User: The target is bacterial very short patch repair endonuclease.

Target sequence: MERQRRKDTAPEVAVRRVLRTLGRRYRLNPPDLPGSPDVANKGERWAVFVHGCYWHQHPGCRRATVPANNRAWWIAKFEKNRERDARKVADLEALGFEVAVVWECETRSEDLLRERLERWLSSAAPAHAQSSGPRNT

Starting binder: NYRRERRALLRRARRILRAARRVYNRIYNMPDASERERRNASFLYMVIKIVSDFVDNDDEDDGPFTLEDIRTMLEYIQQAIRDFRRAHQ

Structure prediction before any mutation:
């Protein structure tokens, strides 16, 4: 019997909350999509990855450094992880998905995250350009 | 032997991850955490993800991390939990 993974860490929860506030439906970690994105909508053809700033080495981020101990070992692990990230995105794009990466640090300002995701979803799904989540008044 | 050690490590990892996620979430939700504290939390988040992958792929013998790597990461997590509890009793 296979157990489904649950991600109860705050960055993923913040992304889900913002998407619900925008009125968007999604599935968590859909097992039938390549790369197992954190959330996706197959009908609307979009997927979101939530990336930890340290593990995915967020460029320019103060939260992303390289440990001094075993530095060469860590650099090799980060490079391998970057290659996996690129493959996951490419596989989804080959299926016609629009893919967004949300950084761990970006999730702490939900207002800014909401503005970014709202803009992205409007441009990623032109057929949905008139559908504006809960803020449409 | 290897299989016995692996099963024990999996049980330990499952037990520790739950507390580790709570500690990360508490730091995440602190409005006044310093940038150093947030960097350290981001490192904890990375270790949580790596150990979670180890637990979820327990049938793979050739994963990217050795059992000793995972033990070292679990020791780090346990120390991070102790440090958090001491600072935030």
């Amino acid at each position: 019997m296979e157990r489904q993974r649950r991600k109860d860490t705050a960055p993923e929860v913040a992304v889900r909350r913002v998407l619900r506030t925008l009125g968007r439906r999604y599935r968590l970690n859909p097992p039938d999509l390549p790369g197992s994105p954190d959330v996706a909508n197959k009908g609307e053809r979009w997927a979101v990855f939530v990336h930890g700033c340290y593990w995915h080495q967020h460029p320019g981020c103060r939260r992303a450094t390289v440990p001094a101990n075993n530095r060469a070992w860590w650099i090799a692990k980060f490079e391998k992880n970057r290659e996996r990230d690129a493959r996951k995105v490419a596989d989804l794009e080959a299926l016609g998905f629009e893919v967004a990466v949300v950084w761990e640090c970006e999730t702490r300002s939900e207002d800014l995250l909401r503005e970014r995701l709202e803009r992205w979803l409007s441009s990623a799904a032109p057929a949905h350009a008139q559908s504006s989540g809960p803020r449409n008044t | 032997n290897y299989r016995r050690e692996r099963r024990a490590l999996l049980r330990r990892a499952r037990r520790i991850l739950r507390a580790a996620r709570r500690v990360y979430n508490r730091i995440y939700n602190m409005p006044d955490a310093s940038e150093r504290e947030r960097r350290n939390a981001s490192f904890l988040y990375m270790v949580i993800k790596i150990v979670s992958d180890f637990v979820d792929n327990d049938d793979e013998d050739d994963g990217p991390f050795t059992l000793e790597d995972i033990r070292t990461m679990l020791e780090y997590i346990q120390q991070a939990i102790r440090d958090f509890r001491r600072a935030h009793q």

Every structure and outcome here is a computed prediction, with no lab measurement behind it.

The first round tries Y45R on the starting binder, our baseline. Its Y45, in helix 2, lies against target T9, P11, E12, G52 and E104 and hydrogen-bonds to E12. Is predicted binding better?

Advisor: No, it's far worse, and the model cannot place the binder reliably. Arginine might seem suited to the nearby glutamates, but the site probably needs tyrosine's flat ring and hydroxyl.

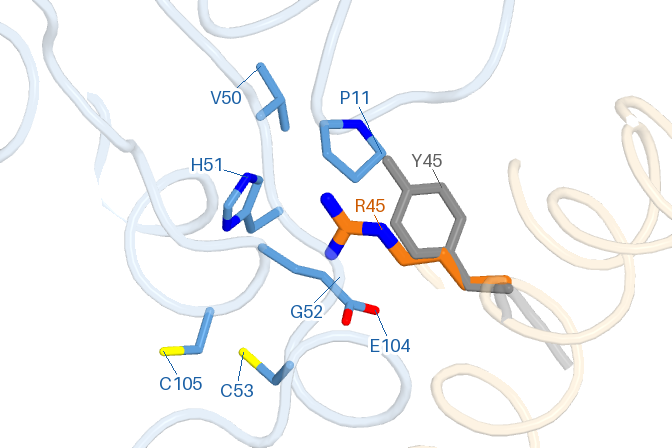
Y45R, overlaid on the earlier pose near target P11, G52 and E104, with the old side chain gray, the new one orange and target residues blue. The close-ups each come from a single predicted structure, whose polar contacts are dashed; the description keeps to bonds found in a majority of the models.

User: Binder Y24, in helix 1, rests against target P11 and hydrogen-bonds to E104. Does Y24E make the modelled association less stable?

Advisor: Yes, much less stable, with no dependable pose. Glutamate likely loses the ring's fit against the proline and brings a negative charge toward target E104.

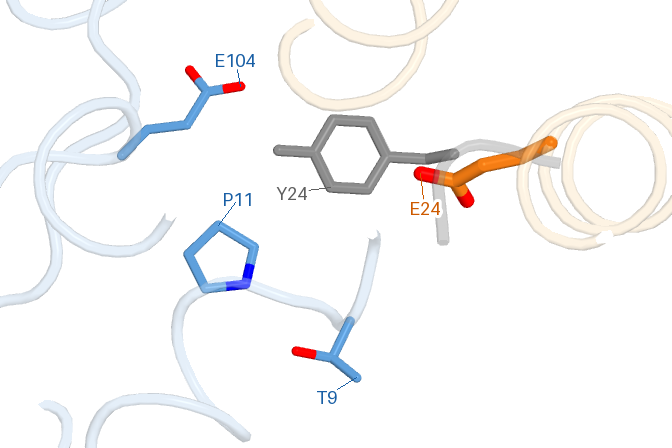
Y24E beside target T9, P11 and E104.

User: Binder N25, also in helix 1, hydrogen-bonds to the backbone of target D8 and A10 and touches T9 and A10. Any predicted benefit from N25G?

Advisor: None. It's a large liability. Glycine makes no lasting contact, and binder R21 loses target T9, although contacts with target P67 and F78 appear elsewhere. The asparagine amide probably pins this target loop by its backbone.

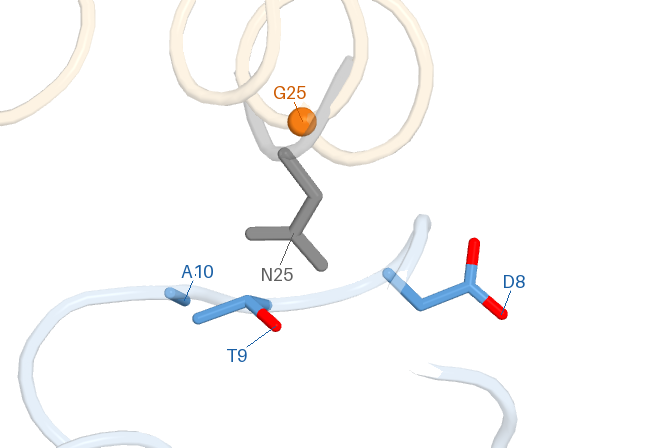
N25G beside target D8, T9 and A10.

User: Binder R39, in helix 2, only grazes target Y54, R62, R63 and T65. Is binding expected to be better after R39L?

Advisor: No, it's worse. The binder adopts a different pose, where leucine touches target R62 and its backbone hydrogen-bonds to Y54. Removing a positive charge near arginines sounds helpful, and these contacts don't explain the loss.

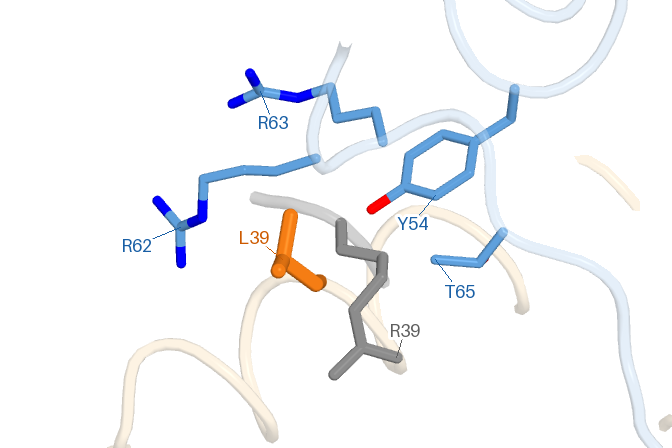
R39L near target Y54, R62, R63 and T65.

User: Binder S42, in helix 2, hydrogen-bonds to target E104 and the Y54 backbone, and touches R63. Does S42N destabilize the predicted complex?

Advisor: Yes, greatly. Asparagine keeps the R63 contact but neither hydrogen bond, and new contacts elsewhere with target F78 and K77 don't compensate. The space seems sized for a small hydroxyl.

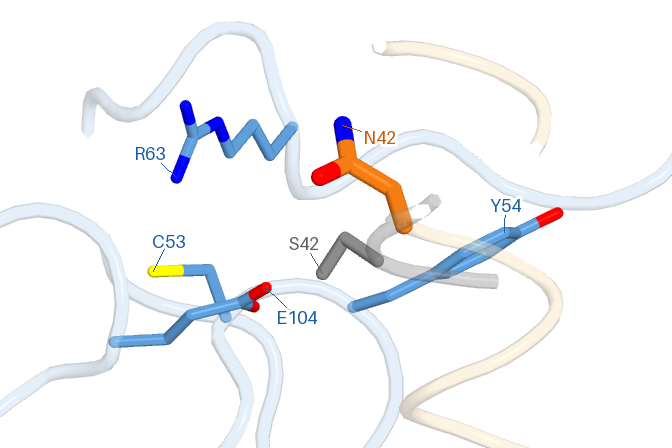
S42N among target Y54, R63 and E104.

User: In a binder loop, G63 has no lasting target contact, while the P64 backbone hydrogen-bonds to target K77. Any computed benefit from G63E together with P64D?

Advisor: None, the pair is a liability. In a different pose, binder D64 forms a salt bridge with target R84, while E63 finds no partner. Replacing both glycine and proline may reshape the loop, but neither can be blamed alone.

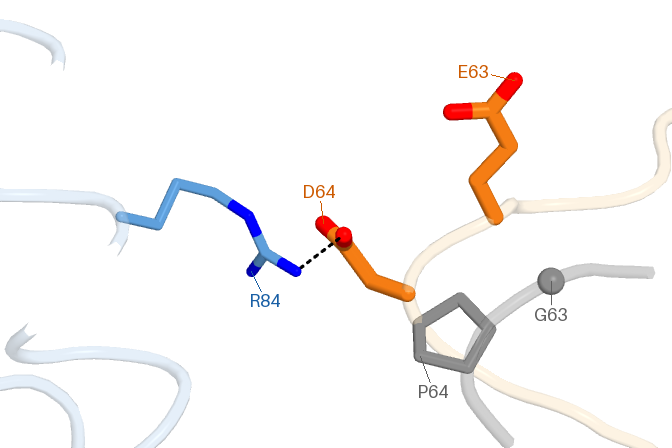
G63E and P64D, with target R84.

User: Binder F43, in helix 2, sits against target Y54 and W74. Is modelled binding better after F43G?

Advisor: No, it's much worse. Glycine only brushes Y54, and the surrounding contacts rearrange, with binder M46 exchanging target Y54 for G52. Removing the ring probably leaves an aromatic patch uncovered, and glycine may loosen the helix.

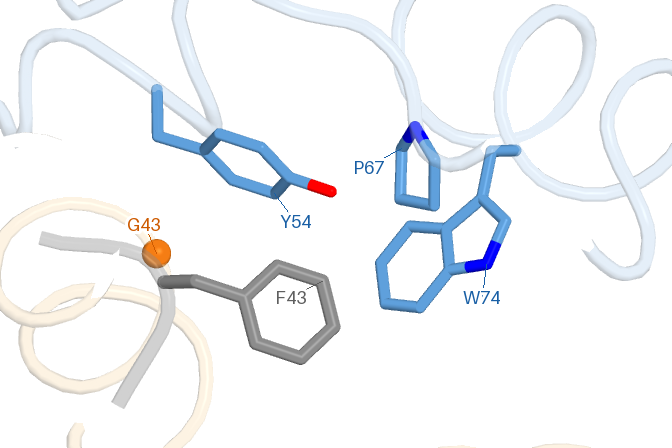
F43G near target Y54, P67 and W74.

User: Binder Y28, in helix 1, contacts target A10, P11 and R108 and hydrogen-bonds to T107 and R108. Binder R38, in helix 2, touches target R63, close to the like charges of R63 and R108. Do Y28N and R38M together make the predicted association less stable?

Advisor: Yes, less stable. Methionine lies against both arginines without repulsion, but asparagine retains only the backbone hydrogen bond to R108. Losing the tyrosine's contacts may outweigh any charge relief, though the effects aren't separated.

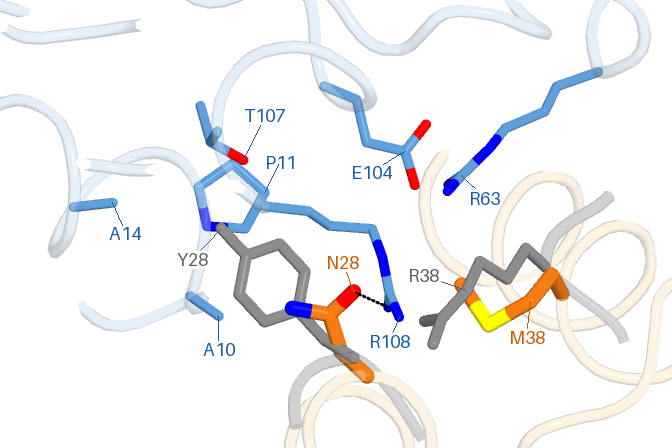
Y28N and R38M near target P11, R63, T107 and R108.

User: Binder M46, in helix 2, touches target Y54, W55 and W74, and the binder's loop residue F65 touches target W55, W73 and K77. Any predicted benefit from M46W with F65M?

Advisor: None. They're a large liability, leaving no reliable pose. Tryptophan may crowd a space that suits flexible methionine, while position 65 loses its ring. Either or both could be responsible.

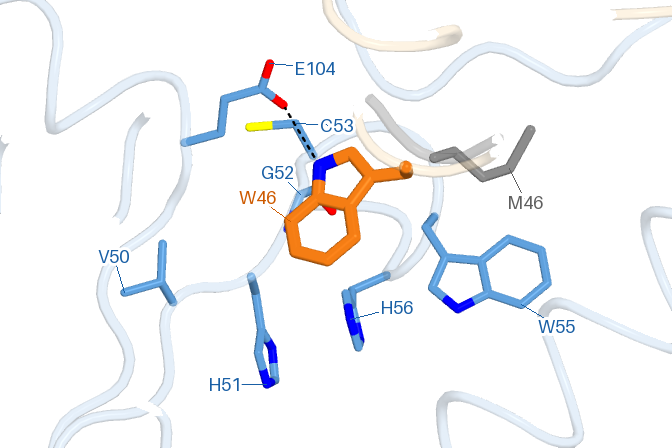
M46W near target G52, W55 and H56.

User: Back to binder N25, which holds the backbone of target D8 and A10. Is predicted binding better after N25Q?

Advisor: No, it's far worse. Glutamine merely skims A10, and binder R21 again loses target T9. Taken with the glycine result, this suggests the site needs an amide at just asparagine's reach.

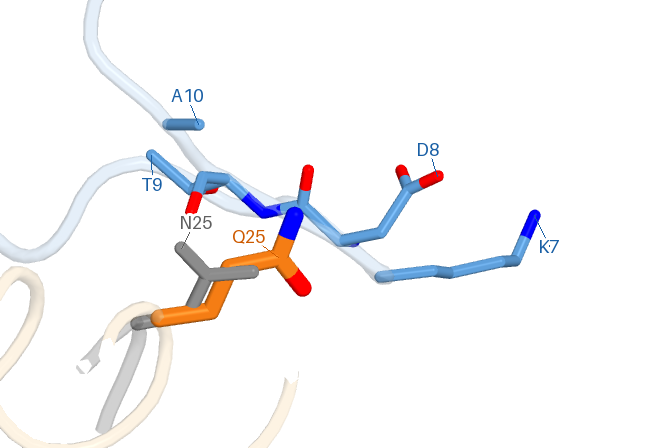
N25Q beside target D8, T9 and A10.

User: This round takes F65L alone, replacing the binder ring that meets target W55, W73 and K77. Does the modelled association become less stable?

Advisor: Yes, it does. Leucine keeps W73 and K77 but loses W55, and contacts gained elsewhere with target K7 and K80 don't make up for it. A broad ring probably spans the tryptophans better.

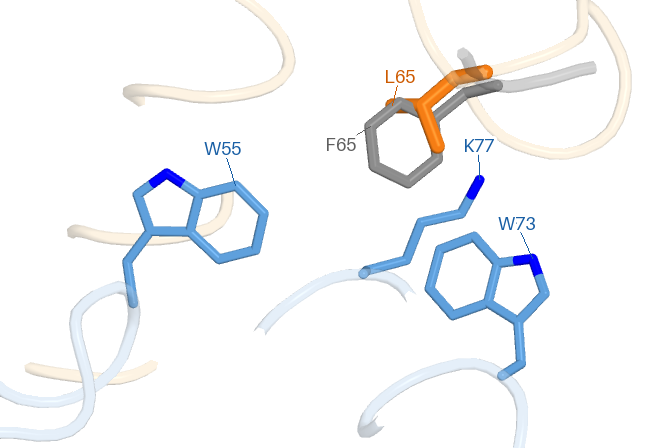
F65L against target W55, W73 and K77.

User: Binder Y45 again, nestled by target P11 and G52 and hydrogen-bonded to E12. Any expected benefit from Y45K?

Advisor: None. It's a severe liability, and the binder has no trustworthy placement. As with arginine, a flexible positive chain apparently cannot stand in for the ring, despite the acidic neighbors.

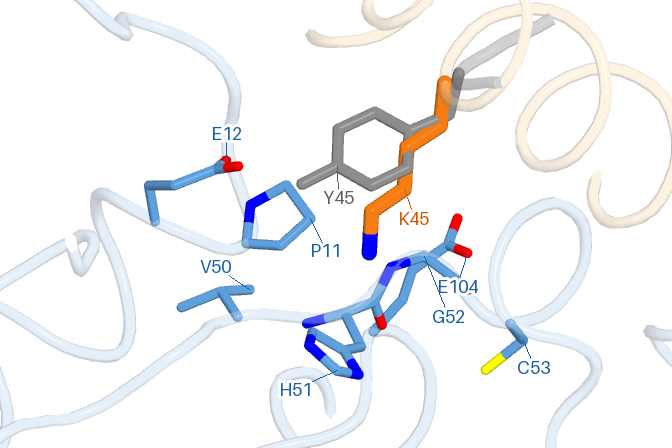
Y45K, overlaid on the earlier pose near target P11, E12, G52 and E104.

User: In helix 2, binder M46 touches target Y54, W55 and W74, and binder K49 forms a salt bridge with target E12. Is computed binding better after M46P with K49E?

Advisor: No, it's much worse. The pose shifts, proline keeps Y54 and W55 but loses W74, and binder E49 faces the like charge of E12. Repulsion and a proline-distorted helix are both plausible causes.

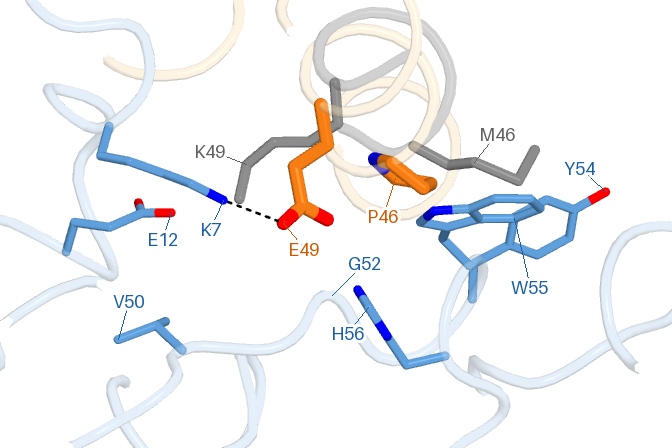
M46P and K49E near target E12, Y54 and W55.

User: Binder D69, in helix 3, leans on target W73. Does D69L make the predicted association less stable?

Advisor: Yes, far less, with no dependable pose. Leucine would seem a natural partner for tryptophan, so that contact doesn't explain it. Aspartate may stabilize the start of its helix, or favor the nearby positive charge of target K77.

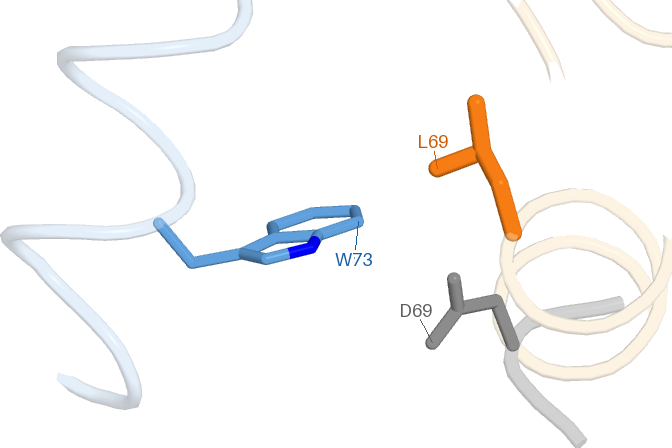
D69L beside target W73.

User: Binder E35, in helix 2, forms a salt bridge with target R63, while the binder's loop residue D61 has no lasting target contact. Any benefit from E35D with D61N?

Advisor: Yes, a predicted benefit, and both carry forward into the new baseline. Binder D35 lies against target R62 and forms its salt bridge there instead, while N61 stays out of contact. The shorter acid may fit this basic loop better, but the credit can't be divided.

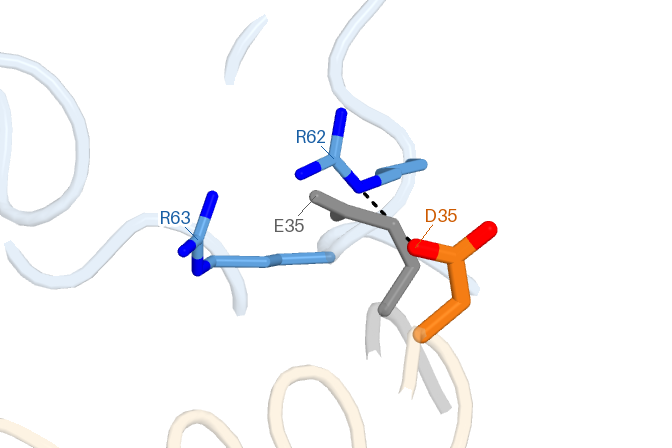
E35D near target R62 and R63.

User: Binder I48, in helix 2, makes no sustained contact with the target. Is predicted binding better after I48T?

Advisor: No, it's far worse than the new baseline, and the model finds no reliable pose. Target contacts don't explain this. Isoleucine may support the binder's own core, where a smaller, polar threonine would fit poorly.

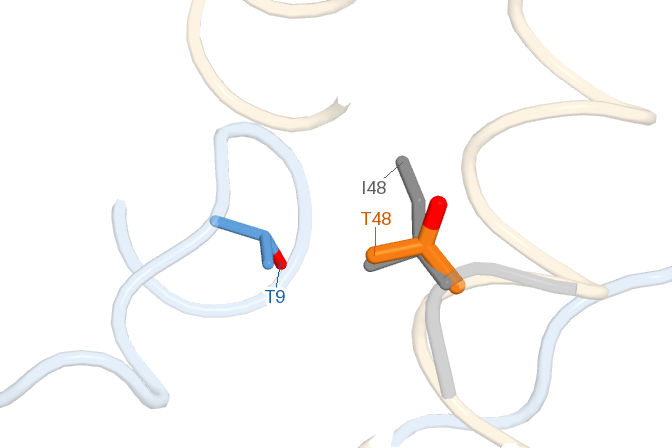
I48T near target T9.

User: Now P64D by itself, at the binder proline whose backbone hydrogen-bonds to target K77. Does the modelled association become less stable?

Advisor: No, it becomes more stable, and P64D joins the baseline. The pose shifts, with aspartate touching target R84 and forming a salt bridge with R87. Binder F43 gains target T65 and V66, and binder R38 moves away from target R63. An acid probably suits this basic helix. The earlier loss with P64D may reflect its partner G63E, though the baseline also differs.

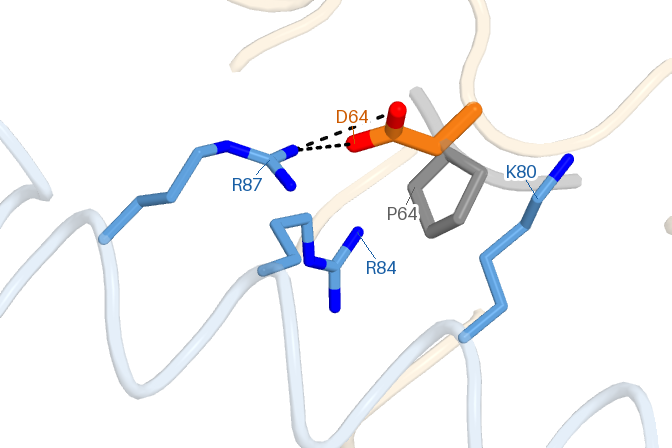
P64D near target K80, R84 and R87, with the old binder overlaid on the new pose.

User: Binder L10, in helix 1, has no lasting target contact. Any predicted benefit from L10K?

Advisor: None. It's a large liability. Lysine makes no steady contact either, yet the binder takes a different pose. The effect is presumably indirect, perhaps a charge disturbing how the binder's helices fit together.

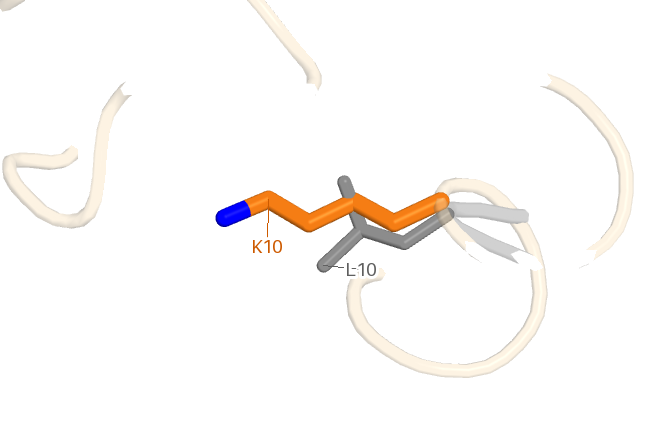
L10K, with the old binder overlaid on the new pose and no target residue close enough to show.

User: Which design comes out best, and what does this target want from a binder?

Advisor: The best carries E35D, D61N and P64D. Its predicted binding is far better than the starting design's, and its interface is modelled with confidence.

Final binder: NYRRERRALLRRARRILRAARRVYNRIYNMPDASDRERRNASFLYMVIKIVSDFVDNDDENDGDFTLEDIRTMLEYIQQAIRDFRRAHQ

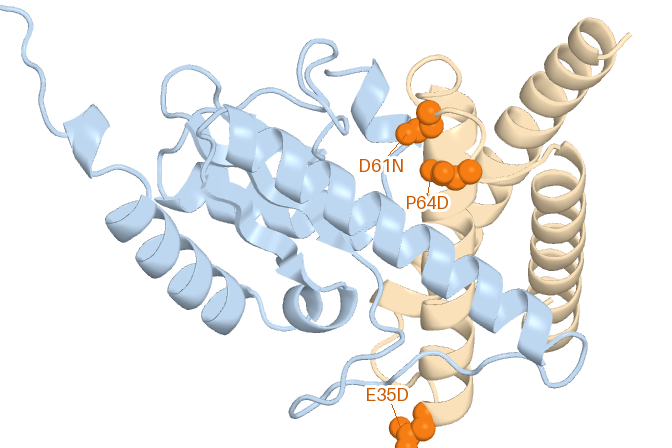
The final complex, with the target pale blue, the binder pale orange and the side chains that differ from the start as orange spheres.

The predictions favor tyrosines around target P11: binder Y24 and Y45, which hydrogen-bond to target E104 and E12 respectively, and probably Y28, which reaches T107. They also favor short polar side chains of precise length, with binder N25 on the target's A10 backbone and S42 beside its E104.

Nonpolar bulk suits the target's aromatic patch. In the final model, binder F43 covers target W74 and F78, binder M46 meets Y54 and F78, and binder F65 lies along K77 and N81.

Opposite charges pair up around this center: binder D35 with target R62, D64 with R87, D69 with K77, and K49 with target E12 and D38. Among these, the benefit of D64 and the cost of replacing D69 are seen in isolation.

The predictions disfavor trading interface rings for charged or smaller side chains, resizing binder N25 or S42, and making D69 hydrophobic. Proline in helix 2 and an acid facing target E12 are also suspect, though tried only together. Binder L10 and I48 are best kept hydrophobic, even though they make no steady contact with the target.